The target is a HIRAN domain protein from Selenomonas, and the sequence used may be just one domain of it. The binder is a helical minibinder of 89 residues.

Target sequence: MQLTKGMPSALVGAWGGDTLPPAPFAQEIYLTHFPIAGAYYVEGWGDLVKDMRAGDMLNLLREPENEHDTYAIKVVDAAQKKLGYMPRRMNHIPARLMDAGKLLYVKITQVDADDLVMELDLFLRE

Starting binder sequence: NEEIEKLIRMYRSIRDMMRESRKDDDERSVRRILKLLEKLRERVEEFREELRREGGTDPITQIQVEFLLINLDEFIEEMRRRMRRFERR

Here is the predicted structure of the unmutated complex.
């Protein structure tokens, strides 16, 4: 029998305190799904994503200096290399959430290195 | 909100069905998925109207509803386009 690491003894047996669970439950809130945009313009895209799989998490970076779209949001790998963008048709609300300090990130639902396809679920962490 | 979570689960299920249907050009499957999408869109729109009437709604729920409608409209257009190809035969 393995003891639960870091849990107060009152919580080890069953979930059932008198109040709401302690705030360590950073919630993952699903917002939407989108296909990555602009993969065609990234040199070596296939090599960048070749080891990526459905379920992998990727980061988002705002690119307000983008000359073509001030709401631009890059999808990036762990080294912050650009893989593409969130589509312009839906990036306004996410961009404003990020600018307000909200933490947004994505998880891969499908990736095909040869066809330059990546589909992503968008989440908000509270 | 329990209702928005249910609507999202339905959306993601239909999304998975659409993904699978791209591998199989079967008219019955396409027609069935289109009907599910249209029904779900109707439910999401009704929920959006309920939220507007009640006022004071959670902003995150409102955002989720708007994204659902955007994605549902795109999926419906895709399936209608596929249905038109069957009808032209």
């Amino acid at each position: 029998m393995q003891l639960t690491k870091g849990m107060p003894s009152a919580l080890v047996g069953a979930w059932g305190g008198d109040t709401l669970p302690p705030a360590p439950f950073a919630q993952e809130i699903y917002l939407t799904h989108f296909p990555i945009a602009g993969a065609y313009y990234v040199e070596g895209w296939g090599d960048l994503v070749k080891d990526m799989r459905a379920g992998d998490m990727l980061n988002l970076l705002r690119e307000p200096e983008n000359e073509h779209d001030t709401y631009a949001i890059k999808v990036v790998d762990a080294a912050q290399k650009k893989l593409g963008y969130m589509p312009r048709r839906m990036n306004h609300i996410p961009a404003r959430l990020m600018d307000a300090g909200k933490l947004l990130y994505v998880k891969i639902t499908q990736v095909d290195a040869d066809d330059l396809v990546m589909e992503l679920d968008l989440f908000l962490r509270e | 909100n329990e209702e928005i979570e249910k609507l999202i689960r339905m959306y993601r299920s239909i999304r998975d069905m659409m993904r699978e249907s791209r591998k199989d050009d079967d008219e019955r499957s396409v027609r069935r998925i289109l009907k599910l999408l249209e029904k779900l869109r109707e439910r999401v729109e009704e929920f959006r109207e309920e939220l507007r009437r009640e006022g004071g709604t959670d902003p995150i729920t409102q955002i989720q509803v708007e994204f659902l409608l955007i994605n549902l409209d795109e999926f419906i257009e895709e399936m209608r386009r596929r249905m038109r190809r069957f009808e032209r035969r």

The site on the target consists mostly of strands, which contribute Ile29 to His33, Thr109, Gln110, Glu119, Asp121, Phe123 and Leu124. Beside them lie the target's Arg89 and Met90, in a loop, and Ile93 and Pro94, in a helix. The binder meets this surface with two helices. Helix 1 presents Ile8 and several arginines to the target's Tyr30, His33 and acidic side chains. Helix 3 lays Ile60, Ile63 and Phe67 against nonpolar groups and makes polar contacts through Gln64, Asn71 and Glu74.

Every structure and outcome here is computed, and none has been measured in an experiment. Each mutant is made from the running best, initially the starting design, and is compared with it.

## Mutant 1: Gln64 to Asn

Binder Gln64, in helix 3, hydrogen bonds to the backbone of target Tyr30 and rests against target Leu31. Shortening it to Asn leaves predicted binding essentially unchanged, so the starting design stays.

Asn64 hydrogen bonds to the backbone at both of those target residues. Nearby contacts shuffle, with binder Arg15 giving up its salt bridge to target Asp121 and gaining a hydrogen bond to target His33. An amide of either length seems able to satisfy this stretch of strand.

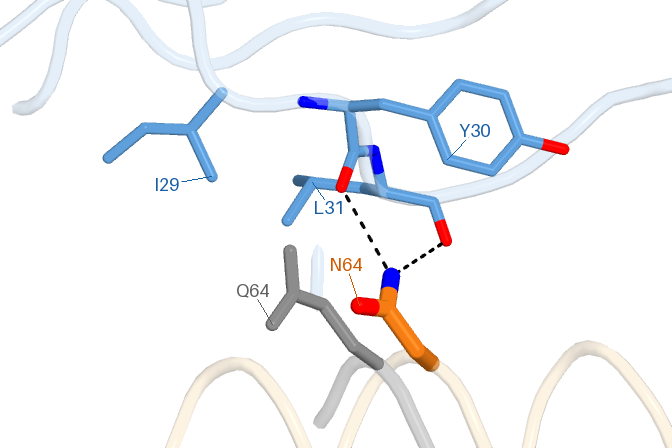
Gln64 to Asn beside target Ile29, Tyr30 and Leu31, with the old side chain in gray, the new one in orange and the target's residues in blue. Throughout, dashed lines are the polar contacts of just the one model drawn; the text goes by what most predictions agree on, which may be fewer bonds.

## Mutant 2: Arg12 to Tyr

In helix 1, binder Arg12 lies against target Tyr30 and forms a salt bridge with target Asp121. With Tyr in its place, the modelled interface deteriorates sharply, and the substitution is dropped.

Tyr12 hydrogen bonds to target Tyr30 and touches both that ring and target His33. However, neither position 12 nor binder Arg15 now pairs with target Asp121, and binder Ile60 leaves target Leu124. The lost charge pairs could matter, or a rigid ring may disturb how the helix sits. This mutant alone cannot separate the two explanations.

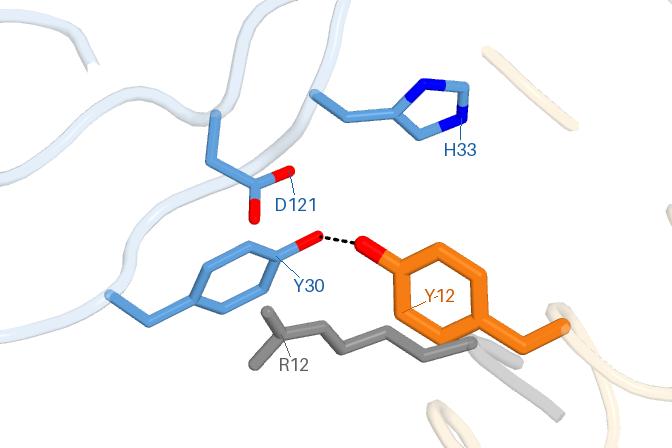
Arg12 to Tyr, with target Tyr30, His33 and Asp121.

## Mutant 3: Ile63 to Thr

Binder Ile63 makes nonpolar contact from helix 3 with target Ile93 and Leu97. The smaller, more polar Thr is expected to bind about as well, and Ile is retained.

Thr63 still reaches target Ile93 but no longer Leu97. Both side chains branch at the beta carbon, and the methyl group of Thr may preserve the useful part of the contact.

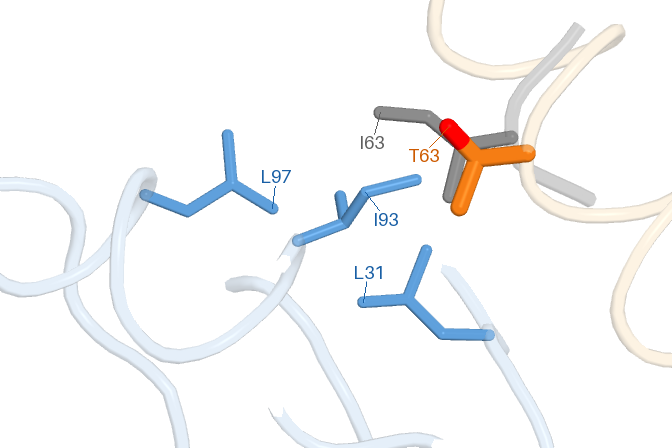
Ile63 to Thr, shown with target Leu31, Ile93 and Leu97.

## Mutant 4: Phe67 to Ile

The ring of binder Phe67, in helix 3, sits among target Leu31, Thr32, Met90 and Pro94. The Ile mutant is expected to be a much weaker binder and is set aside.

Ile67 keeps target Leu31 and Thr32 and picks up Ile93, but loses Met90 and Pro94. New contacts from binder Ile60 to target Ile29 and from binder Ile70 to target Met90 do not make up the difference. Hydrophobicity alone appears insufficient: the long, flat ring probably spans the space between the target's strand and helix in a way that a short, branched chain cannot.

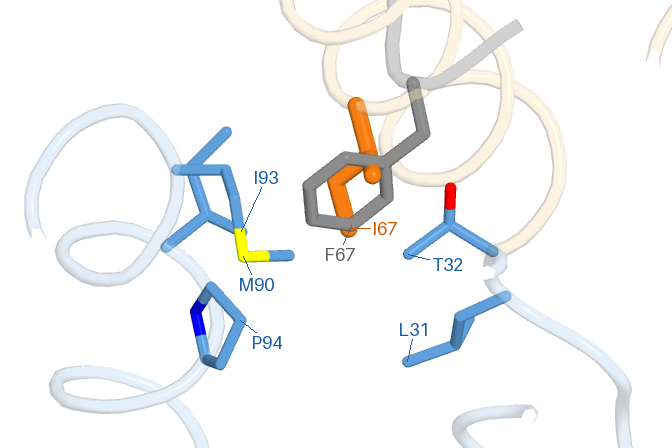
Phe67 to Ile among target Leu31, Thr32, Met90, Ile93 and Pro94.

## Mutant 5: Ile70 to Met

Binder Ile70 lies about a turn beyond Phe67 in helix 3 and has no consistent contact with the target. Replacing it with Met improves predicted binding, and this mutant becomes the running best.

Met70 settles against target Met90. Its longer, flexible side chain probably bridges a gap that Ile leaves open, extending the nonpolar patch around binder Phe67.

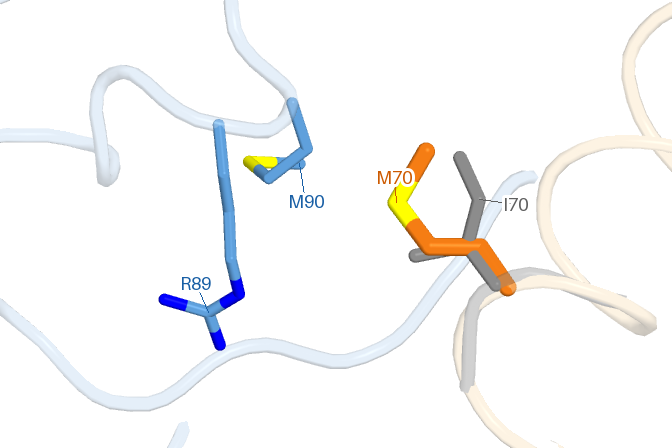
Ile70 to Met near target Arg89 and Met90.

## Mutant 6: Arg22 to Lys

Binder Arg22, in helix 1, only grazes target Glu119. Lys makes no appreciable difference to predicted binding, and the Met70 design remains the running best.

Lys22 keeps the positive charge but makes no lasting contact with the target. The original interaction was presumably too marginal for its loss to register.

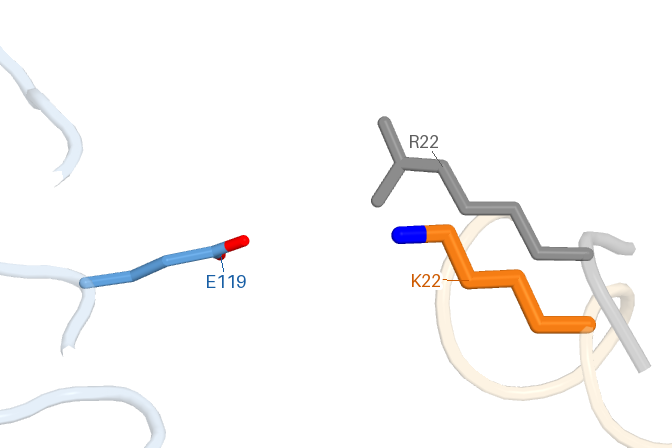
Arg22 to Lys, with target Glu119.

## Mutant 7: Lys6 to Arg

Near the start of helix 1, binder Lys6 does not engage the target. The modelled interface is no better or worse with Arg, so Lys stays.

Arg6 is equally uninvolved. Exchanging one long, positive side chain for another away from the site likely changes little that the target encounters.

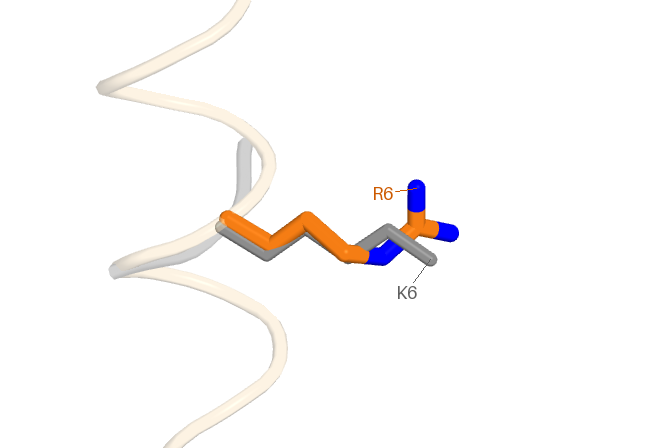
Lys6 to Arg, with no target residue near enough to draw.

## Mutant 8: Met18 to Ile

Binder Met18 is another helix 1 residue without a regular partner on the target. Predicted binding holds level when it becomes Ile, and the substitution is not carried forward.

Ile18 also stays clear of the target. Its neighbour, binder Arg19, loses a hydrogen bond that it makes to target Gln110 in the running best, which suggests that this bond contributes little.

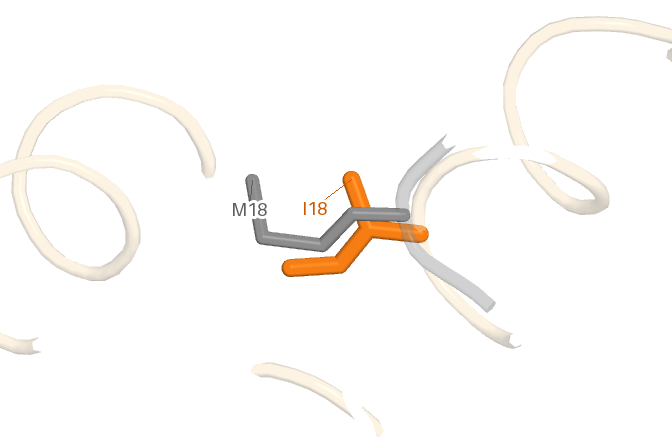
Met18 to Ile, with no target residue close enough to appear.

## Mutant 9: Glu74 to Gln

Binder Glu74, in helix 3, lies alongside target Arg89 and forms a salt bridge with it. Removing the charge with Gln is expected to leave affinity about where it was, and Glu is kept.

Gln74 hydrogen bonds to target Arg89, while the bond from binder Arg19 to target Gln110 again disappears. The neutral amide may be an adequate substitute, or the salt bridge may be worth little to begin with.

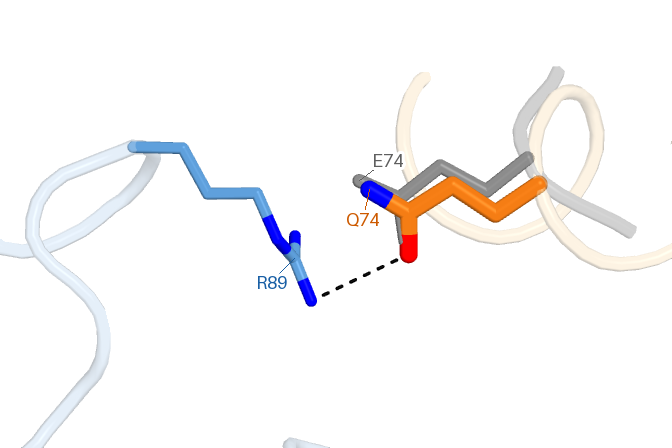
Glu74 to Gln next to target Arg89.

## Mutant 10: Arg12 to Gln

Binder Arg12, still resting on target Tyr30 and paired with target Asp121, now becomes Gln. Predicted binding is effectively unchanged, and the running best stands.

Gln12 has only faint contact with either residue, and binder Arg15 gains a hydrogen bond to target His33. The salt bridge from position 12 therefore looks dispensable. Its loss alone is unlikely to explain mutant 2, which points instead toward the bulk or rigidity of Tyr.

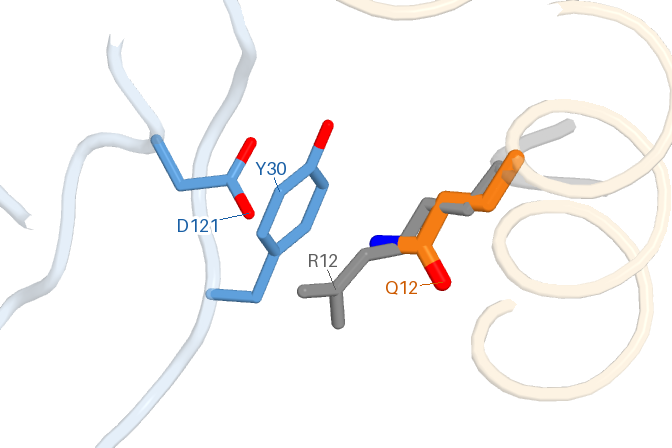
Arg12 to Gln, shown with target Tyr30 and Asp121.

## Mutant 11: Arg12 to Tyr

The substitution from mutant 2 is now made in the Met70 design, where binder Arg12 has the same partners, target Tyr30 and Asp121. Predicted binding is greatly reduced, and Arg stays.

Tyr12 lies against target Tyr30 and hydrogen bonds to both it and Asp121. Binder Tyr11 gains a hydrogen bond to target His33, while binder Asn71 loses its bond to that residue's backbone. These contacts do not readily account for so large a drop. Since flexible Arg and Gln are both tolerated, the ring may be subtly shifting the binder on the target's strands.

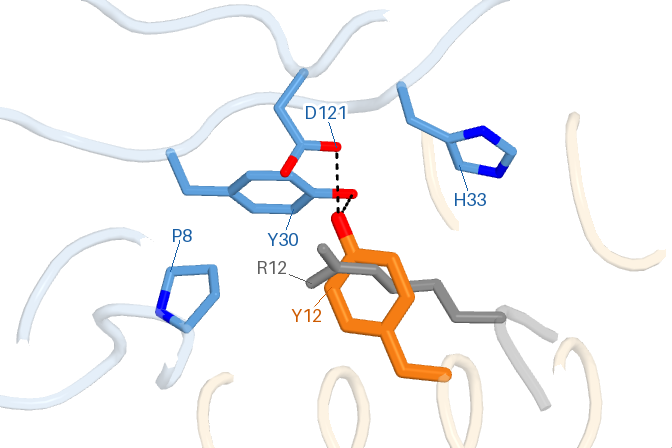
Arg12 to Tyr in the Met70 design, with target Pro8, Tyr30, His33 and Asp121.

## Mutant 12: Glu74 to Lys

This substitution reverses the charge of binder Glu74, the salt bridge partner of target Arg89. The mutant is expected to be neither a stronger nor a weaker binder and is not adopted.

Lys74 still lies against target Arg89, bringing like charges close together. With negative, neutral and positive residues all faring alike, charge seems unimportant here, perhaps because water screens it at the rim of the interface.

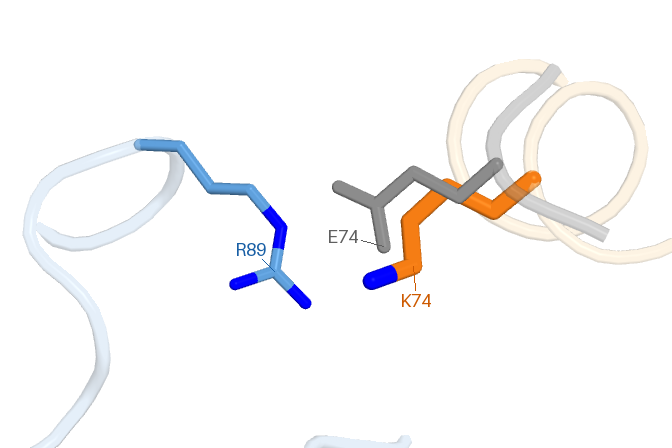
Glu74 to Lys beside target Arg89.

## Mutant 13: Ile60 to Val

Early in helix 3, binder Ile60 leans on target Leu124. Trimming it to Val has no clear effect on predicted binding, so Ile remains.

Val60 merely brushes target Ile29, Leu31 and Leu124, and binder Glu74 fits less closely against target Arg89. Snug packing at this end of the helix appears to be optional.

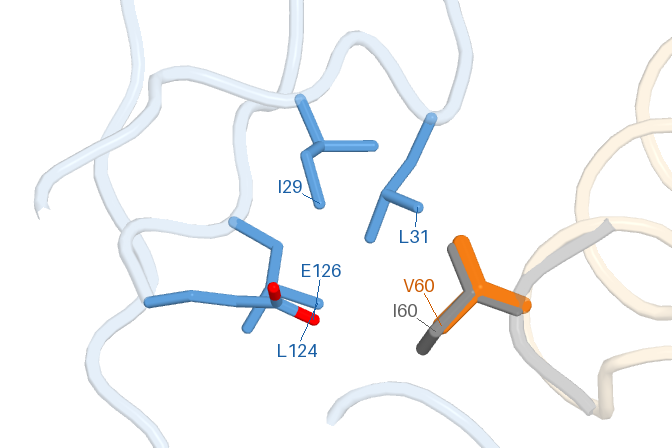
Ile60 to Val, with target Ile29, Leu31, Leu124 and Glu126.

## Mutant 14: Tyr11 to Leu

Binder Tyr11, in helix 1, makes glancing contact with target Tyr30 and His33. With Leu, the modelled interface is of much the same quality, and the running best keeps Tyr.

Leu11 has no persistent target contact. Binder Arg15 and Phe75 both pick up contacts with target His33, while binder Glu74 loosens against target Arg89. Either Tyr11 adds little in this design or its neighbours compensate.

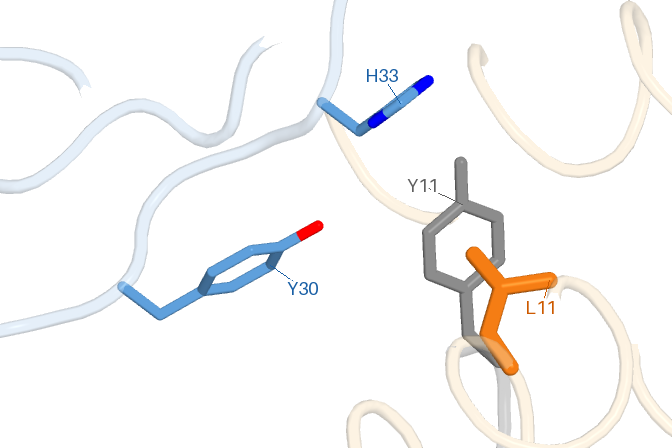
Tyr11 to Leu near target Tyr30 and His33.

## Mutant 15: Arg19 to Lys

In the running best, binder Arg19 reaches from helix 1 to lie against target Gln110 and hydrogen bond to it. Lys leaves predicted binding undisturbed and is not taken forward.

Lys19 only skims target Thr109 and Gln110, and binder Glu74 again loosens against target Arg89. As mutants 8 and 9 suggested, the bond from binder Arg19 to target Gln110 seems to carry little weight.

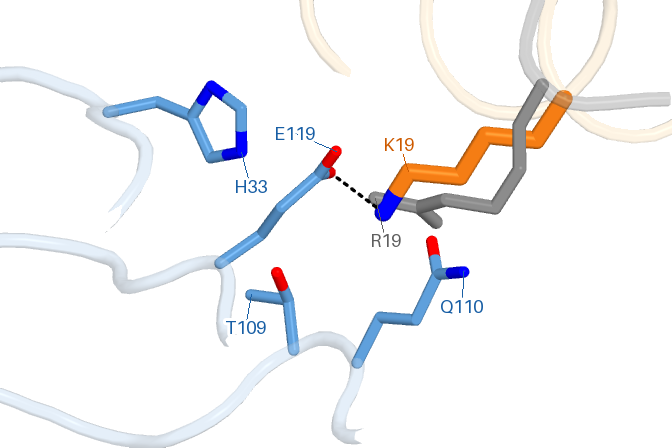
Arg19 to Lys, with target His33, Thr109, Gln110 and Glu119.

## Mutant 16: Arg19 to Tyr

Binder Arg19, with its hold on target Gln110, is next replaced by Tyr. The substitution is expected to enhance affinity, and the design carrying both Tyr19 and Met70 becomes the running best.

Tyr19 hydrogen bonds to target His33, Thr109 and Glu119, and lies against target Thr109, Gln110 and Glu119. The rest of helix 1 also engages more: binder Tyr11 hydrogen bonds to target His33, binder Arg15 meets target Thr109, and binder Arg22 hydrogen bonds to target Gln110. In helix 3, binder Ile60 and Phe67 lose target Leu124 and Leu31, respectively. A broad ring tipped with a hydroxyl probably suits this polar strand surface better than flexible Arg or Lys, covering it while also supplying hydrogen bonds.

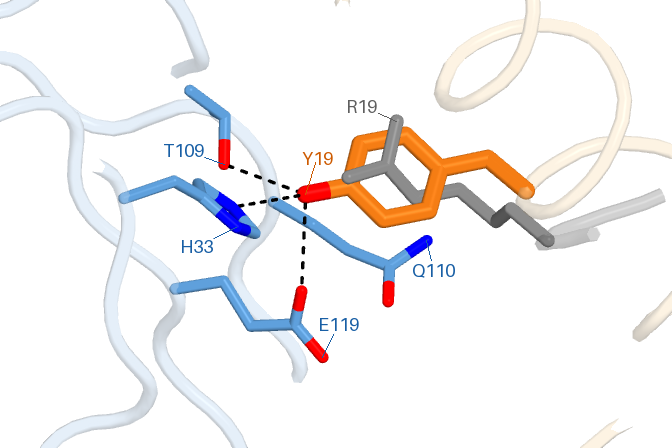
Arg19 to Tyr, with target His33, Thr109, Gln110 and Glu119.

## Mutant 17: Ile8 to Val

Binder Ile8, in helix 1, sits against the ring of target Tyr30. The Val mutant, shorter by one carbon, is expected to be a weaker binder, so Ile is retained.

Val8 still touches target Tyr30, but binder Tyr11 loses its contacts with target His33 and binder Arg15 leaves target Thr109. Binder Ile60 and Phe67 regain target Leu124 and Leu31, and binder Tyr19 moves against target His33, without offsetting the loss. The extra carbon of Ile may help hold helix 1 in the position it takes alongside Tyr19.

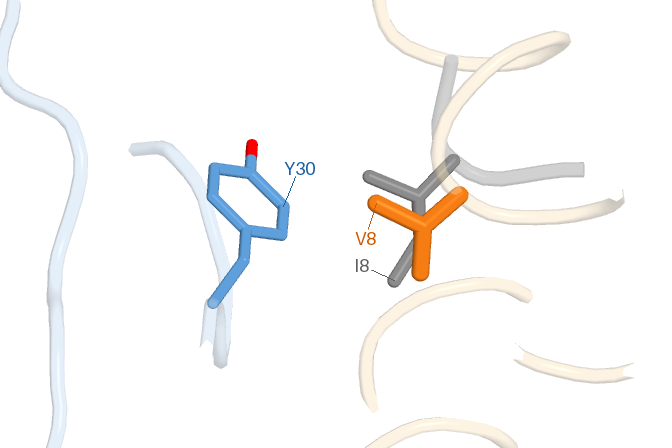
Ile8 to Val against target Tyr30.

## Mutant 18: Glu38 to Gln

Binder Glu38 belongs to helix 2 and forms no stable contact with the target. Predicted binding is unchanged by Gln, and the substitution is left out.

Gln38 does not contact the target either, so the lost charge is probably too remote to matter.

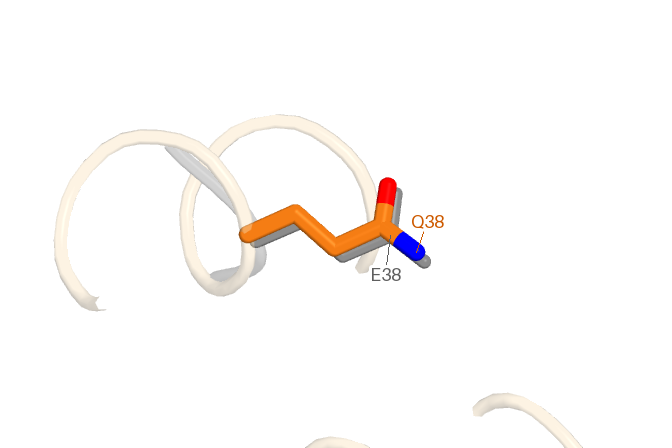
Glu38 to Gln, with no target residue within drawing range.

## Mutant 19: Pro59 to Phe

Binder Pro59, near the beginning of helix 3, has no sustained contact with the target. The modelled interface neither improves nor deteriorates with Phe, and Pro stays.

Phe59 makes only a light contact with target Leu97. A large hydrophobic side chain apparently gains little when it cannot settle onto the surface.

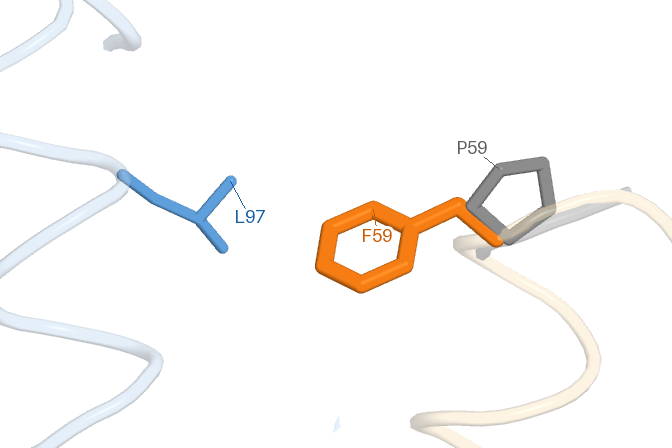
Pro59 to Phe near target Leu97.

## The best design

The best design overall is mutant 16, which differs from the start by Ile70 to Met and Arg19 to Tyr. It is expected to be a stronger binder than the starting design, and its interface is predicted with confidence.

Final binder sequence: NEEIEKLIRMYRSIRDMMYESRKDDDERSVRRILKLLEKLRERVEEFREELRREGGTDPITQIQVEFLLMNLDEFIEEMRRRMRRFERR

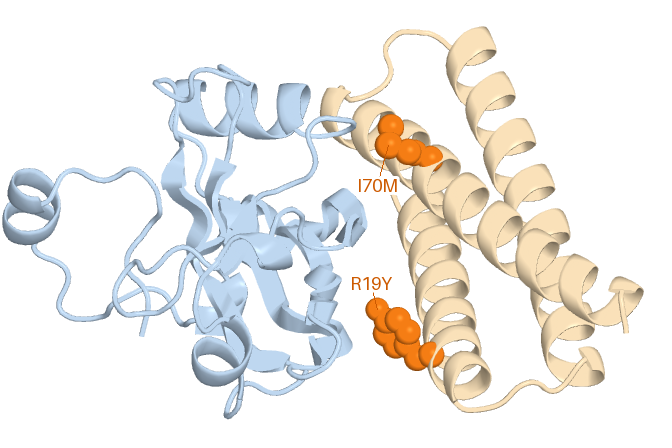
The whole final complex, with the target in pale blue, the binder in pale orange and the side chains that differ from the start as orange spheres.

## What this target wants

In binder helix 3, the predictions favor an aromatic ring at position 67, where Phe meets target Thr32, Met90 and Pro94, and a long, flexible nonpolar residue at 70, where Met reaches target Met90. In binder helix 1, they favor Tyr at 19, covering and hydrogen bonding to the surface formed by target His33, Thr109, Gln110 and Glu119, and Ile at 8 against target Tyr30.

Binder position 64 accepts either amide for bonding to the backbone of target Tyr30, and position 12 accepts a flexible polar residue, Arg or Gln. Binder Arg15 and Asn71 contact target Asp121 and Thr32, respectively, but are never substituted, so their importance is untested. The charge at binder position 74 and modest trimming at 60 or 63 make little predicted difference. The same holds for the substitutions at 11 and 22, although those were tested before Tyr19 drew both residues closer into the interface.

The predictions argue most strongly against Tyr at binder position 12 and Ile in place of binder Phe67, and also against shortening binder Ile8 to Val. Overall, they favor side chains whose shape and reach fit the target surface, and they show little dependence on the individual salt bridges tested.